# A minibinder for an RNA polymerase sigma factor

A phenylalanine, flanked by an arginine and a second phenylalanine, marks the site on this target, an RNA polymerase sigma factor from Gammaproteobacteria. All structures and outcomes here come from computation, not experiment.

Target: MQPACDHQHRSVDRDRNKPRRVSMQPTDQVLNGGPSRALAAAFEAHHRRVFRAAFRVTGSIDDAEDVLQTVFLNMMKRESNSGVDLGNDPKSYLCRAAVNAAVDVLRTRKRKMAVEPEADPPEESPGAEADVTRRELRRRLRGALSRLSPRAASIVALRFFEGYGNAEIATMLGTSASSIAVTLHRARQRLKAELHEVAP

Starting binder: MSEKEKEKEIEKELWKLLRKMLKSGRINRKDEKKLLKLLKDLGVDPEDIERLKELLEHSSDKEDKFDIIIFVIMIIQEIRARKR

Predicted complex (target, then binder):
Amino acid sequence: MQPACDHQHRSVDRDRNKPRRVSMQPTDQVLNGGPSRALAAAFEAHHRRVFRAAFRVTGSIDDAEDVLQTVFLNMMKRESNSGVDLGNDPKSYLCRAAVNAAVDVLRTRKRKMAVEPEADPPEESPGAEADVTRRELRRRLRGALSRLSPRAASIVALRFFEGYGNAEIATMLGTSASSIAVTLHRARQRLKAELHEVAP
Amino acid sequence: MSEKEKEKEIEKELWKLLRKMLKSGRINRKDEKKLLKLLKDLGVDPEDIERLKELLEHSSDKEDKFDIIIFVIMIIQEIRARKR
Repeated sequence: MQPACDHQHRSVDRDRNKPRRVSMQPTDQVLNGGPSRALAAAFEAHHRRVFRAAFRVTGSIDDAEDVLQTVFLNMMKRESNSGVDLGNDPKSYLCRAAVNAAVDVLRTRKRKMAVEPEADPPEESPGAEADVTRRELRRRLRGALSRLSPRAASIVALRFFEGYGNAEIATMLGTSASSIAVTLHRARQRLKAELHEVAP
Repeated sequence: MSEKEKEKEIEKELWKLLRKMLKSGRINRKDEKKLLKLLKDLGVDPEDIERLKELLEHSSDKEDKFDIIIFVIMIIQEIRARKR
């Protein structure tokens, strides 16, 4: 008769390898301990996805690196405080986090100045006309993104830049698929108008 | 001949295909196969290839493919960023 068997002595003030019937590791001092093996594995598996999502939104390698760092640090903080819910769907969680952080960066940069993305390096080789058109298309897409509310911008990025479906986005953002569909319908009409001006 | 010259030819072919699809708003099955091959030859991340396949599979030929075309435009950009 193990009466929950742990009323005494198995307090969590001593961090040993013995499992205690607490839900999570006692990680109030996480800043010195680094990430858990699970978090480190998730980062190793998905850091490129976080960078790609951030780069597609911001168009800047430096901004995408900043987002990657922010997302990883926030994950470490969440692990230390309440545990990280990576077991359910870490790829989608990280992609949402990356998009949200990148949208914030894009909107802050846009308010301060009009800065063209570093999507493609300057090109001196043949095909320059096609390269200019591609850069202009991406610039217009990011410009349109920066003029939306943060929530709408995240929905648009998850759909058009990452290829998620409406139901997936609804789950990722905790809302209904119909709400996602309405937002995307309006955004699609705007994006088509922007691209028509560049590629009639 | 060189790897860079091959990449430039693939990008040129890919751009021709993208312009065709952007003008029409459609992607037929022949163009789907060509698109996937070009993206694989260009070294696009397998996760993006798989996502694109899912989008193409769940889209009918009668539907406007605008979302898919935009996704392709965005995943190509990453190739150049990775090479820095």

That phenylalanine is target Phe160. Below, mutated residues belong to the binder and their contact partners to the target. Each mutant is built on and compared with the running best, initially the starting design.

## Helix 4 and its neighbours

What follows from Arg19 to Phe in helix 1, with Arg80 to Ala and Arg82 to Leu in helix 4? Arg80 sits near the like-charged Arg134; the others lack steady partners.

Prediction: The mutant comes out ahead and becomes the running best. The binder shifts, Phe19 meets Thr133, and Leu82 settles against Phe51, Phe55 and Ile61. Added hydrophobic contact and reduced repulsion may both help.

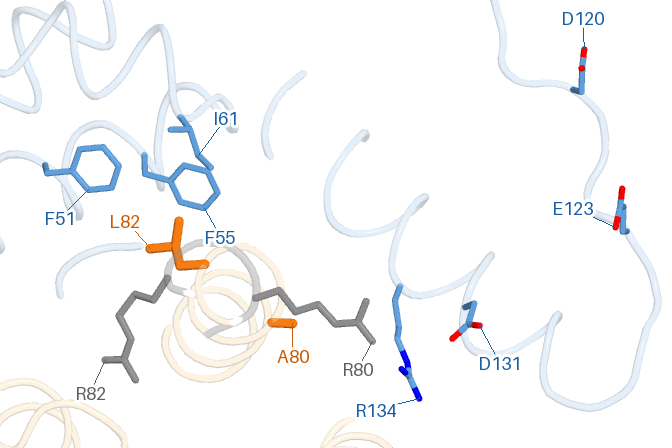
Arg82 to Leu and Arg80 to Ala with target Phe51, Phe55, Ile61 and Arg134; old side chains are gray, new ones orange and target residues blue. Throughout, dashed lines are the polar contacts of just the one model drawn; only those that persist from model to model count as bonds in the text.

How do Leu22 to Met, Arg51 to Glu, Phe71 to Asn and Glu78 to Asp fare? Leu22 grazes Leu137, helix 3's Arg51 pairs with Glu168, Phe71 covers Phe161 through Gly163, and Glu78 contacts Arg52, Phe55 and Arg56.

Prediction: They land far behind. In a shifted pose, Met22 reaches Leu195 and Glu51 pairs with Arg49 and Lys91. Asn71 hydrogen-bonds to backbone but loses the ring's packing, and Asp78 misses Phe55, both plausible costs.

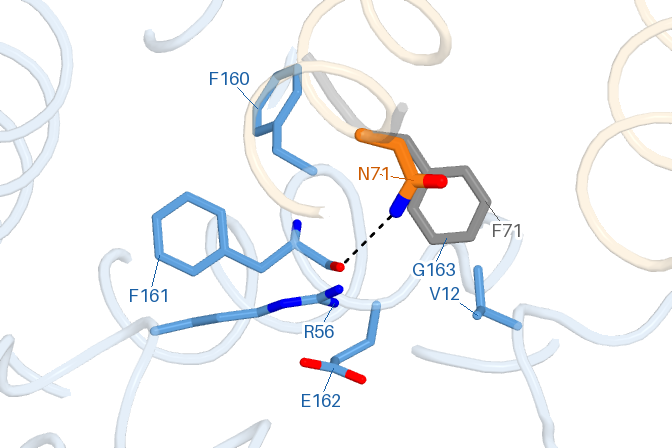
Phe71 to Asn with target Phe160, Phe161, Glu162 and Gly163.

What about Trp15 to Asp, Leu22 to Gln, Asp67 to Trp and Ile70 to Gln? Trp15 lies against Arg134 and Leu137, Leu22 grazes Leu137, Asp67 pairs with Arg159 and Arg188, and Ile70 rests on Leu141 and Phe160.

Prediction: This mutant also falls far behind. The binder moves; Trp67 reaches Phe160 but cannot form salt bridges, Gln70 makes only glancing contact, and Asp15 approaches the like-charged Asp131. Polar and oily groups now seem mismatched to their surroundings.

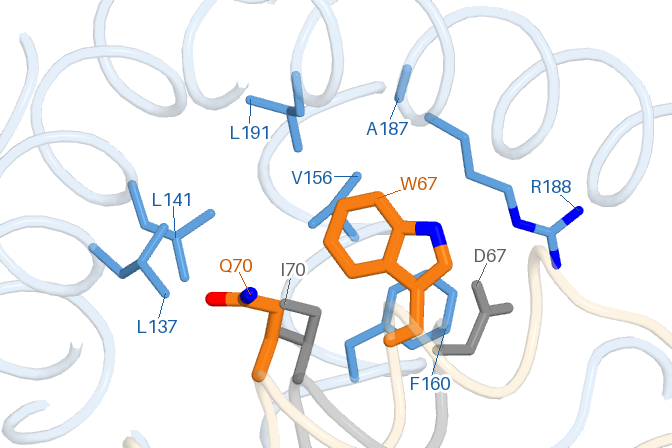
Asp67 to Trp and Ile70 to Gln with target Leu141, Phe160 and Arg188.

## Helix 3 and the Arg49 to Arg56 stretch

Where do Glu47 to Arg, Asp48 to Asn and Leu55 to Ala lead? The two acids form salt bridges with Arg49, Arg52, Arg56 and Lys91, while Leu55 touches Gly163.

Prediction: The design ends far behind. Arg47 faces Arg49, Asn48 only brushes Arg56, and Ala55 loses contact. This positive patch probably needs negative partners.

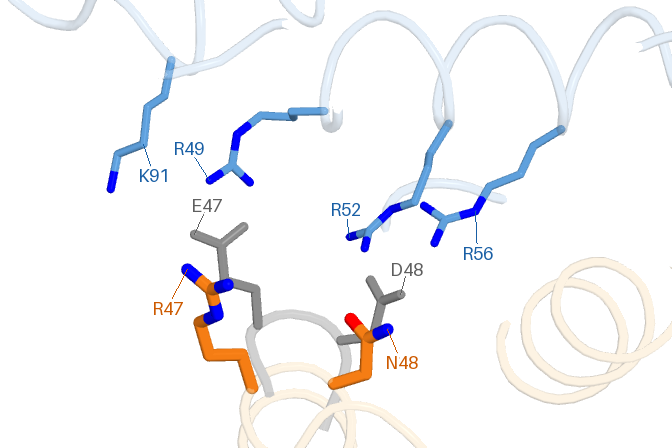
Glu47 to Arg and Asp48 to Asn with target Arg49, Arg52, Arg56 and Lys91.

And Glu47 to Asp, Asp48 to Glu and Leu82 to Ile? The acids face that same patch, and Leu82 contacts Phe51, Phe55 and Ile61.

Prediction: The mutant draws level and is not kept. Both acids still bridge to arginines, though Ile82 retains only Phe51. Charge appears to matter more than length at 47 and 48.

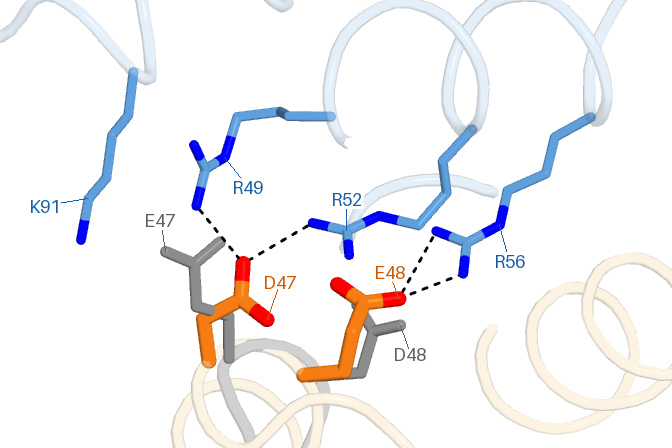
Asp48 to Glu and Glu47 to Asp with target Arg49, Arg52 and Arg56.

What do Leu22 to Phe, Arg51 to Lys and Glu78 to Asp bring? Leu22 skims Leu137 and Ala199, Arg51 pairs with Glu168, and Glu78 spans Arg52, Phe55 and Arg56.

Prediction: They come out behind. Phe22 gains packing on Leu195 and Ala199, and Lys51 preserves arginine's contacts. Asp78 holds only Arg56, so its shorter reach is a likely cost.

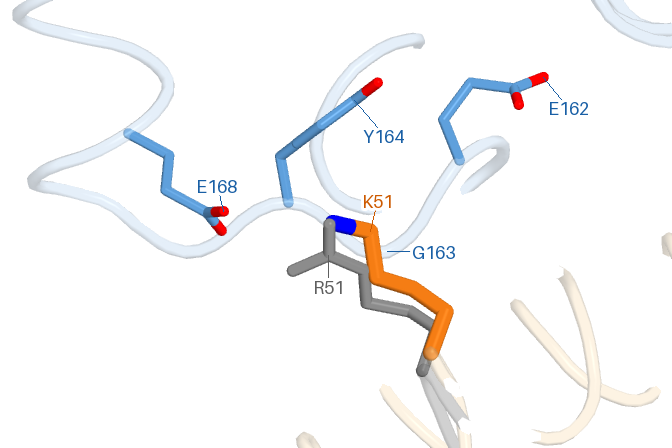
Arg51 to Lys with target Gly163, Tyr164 and Glu168.

## Around Phe160 and Phe161

How does the binder respond to Lys12 to Gln, Glu63 to Asp, Phe71 to Tyr and Gln77 to Leu? The first two lack steady partners, Phe71 covers Phe161 through Gly163, and Gln77 contacts Arg138 and Arg134's backbone.

Prediction: It moves ahead, giving a new running best. Gln12 grazes Gly127, Asp63 bridges to Arg188 and Lys192, Tyr71 keeps the ring's packing, and Leu77 lies against Arg134, Leu137 and Arg138. The new bridges and leucine packing may share the credit.

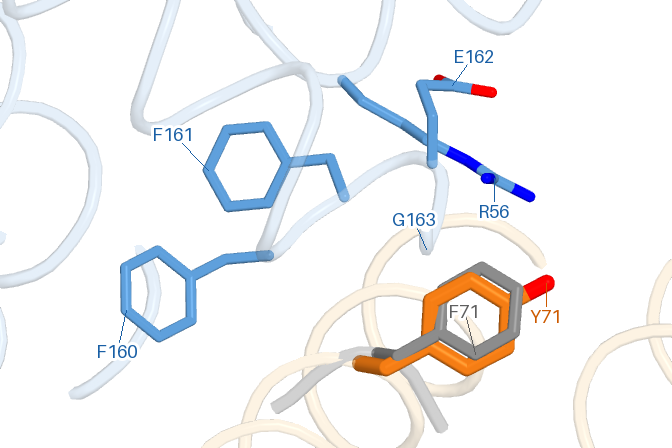
Phe71 to Tyr with target Phe160, Phe161, Glu162 and Gly163.

What happens with Asp48 to Gln, Arg51 to Met, Phe66 to Glu and Leu82 to Tyr? Asp48 pairs with Arg52 and Arg56, Arg51 now only skims Glu162 through Tyr164, and Leu82 occupies the Phe51 patch. Phe66 nestles among Phe160, Arg188, Leu191, Lys192 and Leu195.

Prediction: The mutant drops far behind. Glu66 keeps only Lys192, Tyr82 only Phe51, and Gln48 forms no salt bridges. Vacating the largely hydrophobic pocket probably contributes.

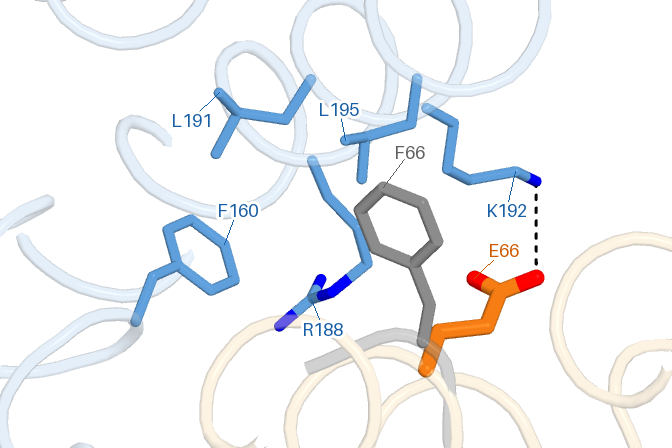
Phe66 to Glu with target Phe160, Leu191, Lys192 and Leu195.

What of Asp45 to Asn, Met74 to Leu and Ile75 to Val? Asp45, in a loop, pairs with Arg48 and Arg52. Met74 lies against Arg56 and Phe161, and Ile75 brushes Arg56.

Prediction: These finish behind. Asn45 gives up the salt bridges and Leu74 loses Arg56, while Val75 changes little. Either loss could be responsible.

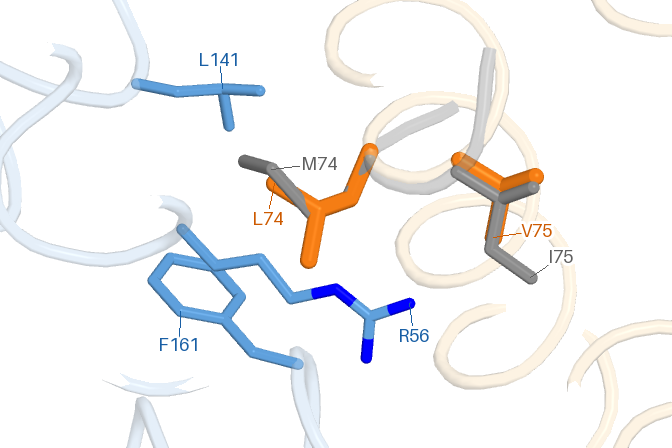
Met74 to Leu and Ile75 to Val with target Arg56, Leu141 and Phe161.

How do Lys8 to Phe, Phe66 to Trp and Glu78 to Lys compare? Helix 1's Lys8 contacts Glu123 and Ser125, Phe66 fills the Phe160 pocket, and Glu78 pairs with Arg52 and Arg56.

Prediction: They trail far behind. Phe8 merely grazes Gly127, Trp66 touches only Lys192, and Lys78 has no steady partner. Tryptophan may be too bulky here, and lysine suits the arginines poorly.

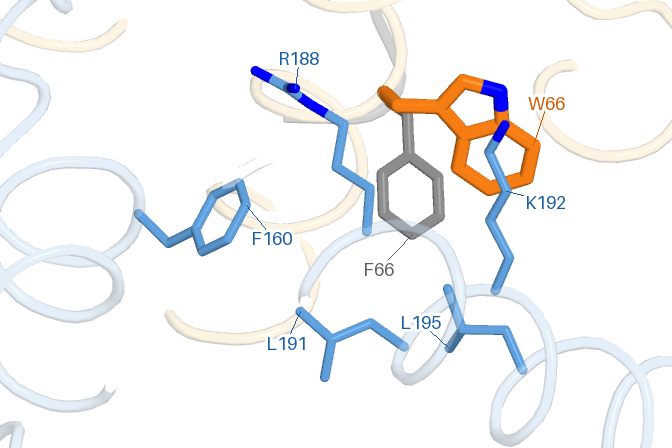
Phe66 to Trp with target Phe160, Leu191, Lys192 and Leu195.

## Helix 1 and the interface rim

What comes of Lys8 to Arg, Arg51 to Gln, Met74 to Ile and Arg84 to Glu? Lys8 pairs with Glu123, Arg51 skims the Gly163 loop, Met74 contacts Arg56 and Phe161, and terminal Arg84 is unpartnered.

Prediction: The result is level, and the running best stands. Arg8 switches to Asp131, Ile74 keeps both partners, and Glu84 bridges to Arg134 without evident net benefit.

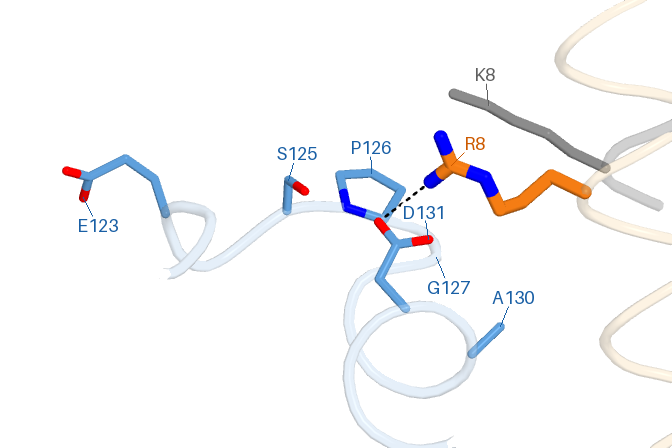
Lys8 to Arg with target Glu123, Ser125 and Asp131.

And Gln12 to Met, Trp15 to Tyr and Met74 to Ile? Gln12 grazes Gly127, Trp15 covers Ala130, Thr133, Arg134 and Leu137, and Met74 contacts Arg56 and Phe161.

Prediction: This combination slips behind. The binder shifts, with Met12 taking much of tryptophan's place, Tyr15 moving toward Leu141, and Ile74 trading Arg56 for Leu145. Since Ile74 also appears in a level mutant, the helix 1 mutations are likelier causes.

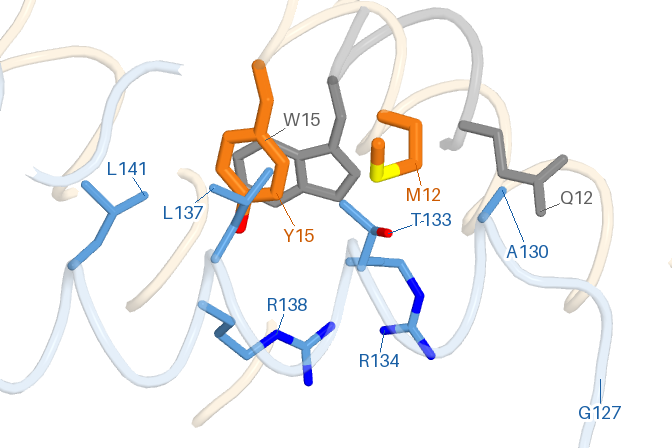
Trp15 to Tyr and Gln12 to Met with target Thr133, Arg134, Leu137 and Leu141.

Where do Glu11 to Ile, Asp67 to Gln and Met74 to Trp leave the design? Glu11 pairs with Arg134, Asp67 with Arg159 and Arg188, and Met74 rests on Arg56 and Phe161.

Prediction: It comes out far behind. Gln67 hydrogen-bonds to Arg159 and nearby backbone, and Trp74 adds Leu141. These gains apparently cannot offset the lost salt bridges at 11 and 67, though tryptophan's bulk may also matter.

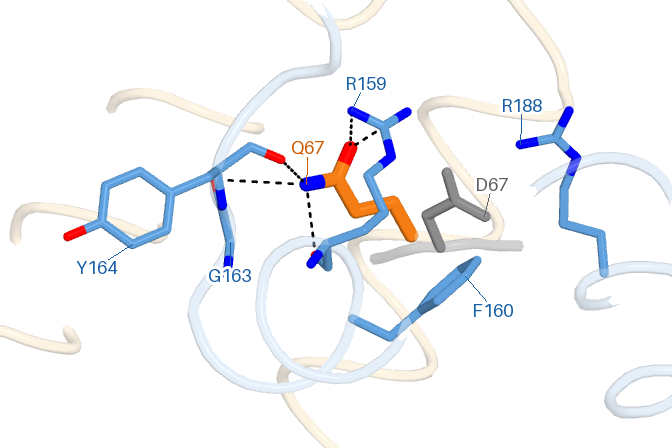
Asp67 to Gln with target Arg159, Gly163, Tyr164 and Arg188.

What follows from Glu11 to Arg, Arg51 to Pro, Asp63 to Asn and Ile73 to Leu? Glu11 pairs with Arg134 and Asp63 with Arg188 and Lys192; Arg51 and Ile73 touch the target only lightly.

Prediction: The mutant falls behind. Leu73 packs against Leu141, but Arg11 and Pro51 lack partners and Asn63 forms no salt bridges. Lost charge pairing may explain it, and proline could strain helix 3.

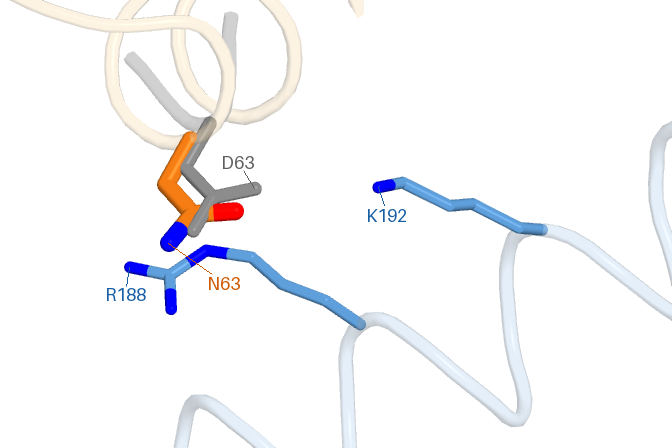
Asp63 to Asn with target Arg188 and Lys192.

How do Lys8 to Arg, Arg51 to Gln, Leu55 to Gln and Ala81 to Gly fare? Lys8 contacts Glu123 and Ser125, Arg51 and Leu55 border Gly163, and Ala81 rests on Phe55.

Prediction: They finish level and are not kept. Gln51 hydrogen-bonds to Gly163's backbone while the others make only light contact, suggesting these positions are forgiving.

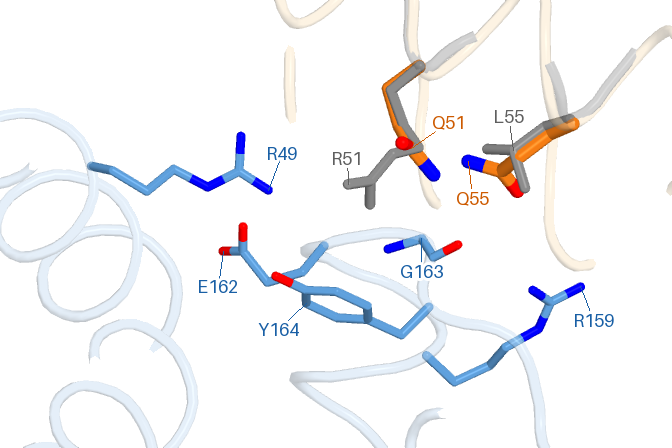
Arg51 to Gln and Leu55 to Gln with target Glu162, Gly163 and Tyr164.

## What the target wants

The overall best carries Gln12, Phe19, Asp63, Tyr71, Leu77, Ala80 and Leu82. It comes out far ahead of the start in the prediction, with a confidently modelled interface.

Final binder: MSEKEKEKEIEQELWKLLFKMLKSGRINRKDEKKLLKLLKDLGVDPEDIERLKELLEHSSDKDDKFDIIIYVIMIILEIAALKR

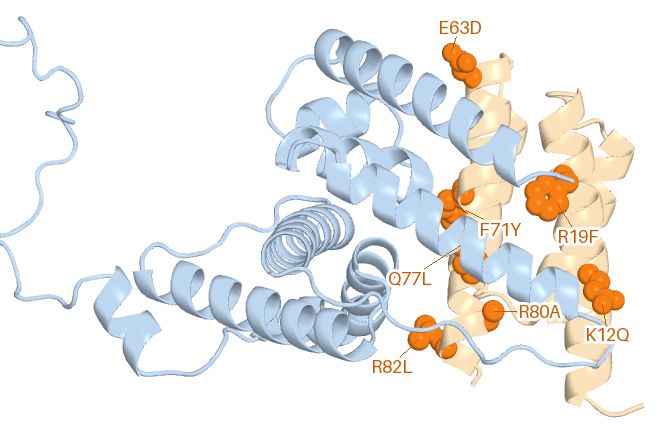
The final complex, with the target pale blue, the binder pale orange and mutated side chains as orange spheres.

Mutations always come in groups, so single-position preferences are inferences. The predictions favor a hydrophobic face on binder helix 4: Phe66 and Ile70 against target Phe160, an aromatic ring at 71 and a medium-sized side chain at 74 against target Phe161, and leucines at 77 and 82. Binder Trp15 and Phe19 extend that face around target Thr133.

They also favor acids opposite the target's arginines: binder positions 45, 47, 48 and 78 for the Arg48 to Arg56 stretch, 63 and 67 for Arg159, Arg188 and Lys192, and 11 for Arg134. Binder positions 8, 51, 55 and 81 appear more flexible. The predictions argue against neutralizing or reversing those acids, shortening Glu78, making the hydrophobic core polar, or crowding position 66 with tryptophan.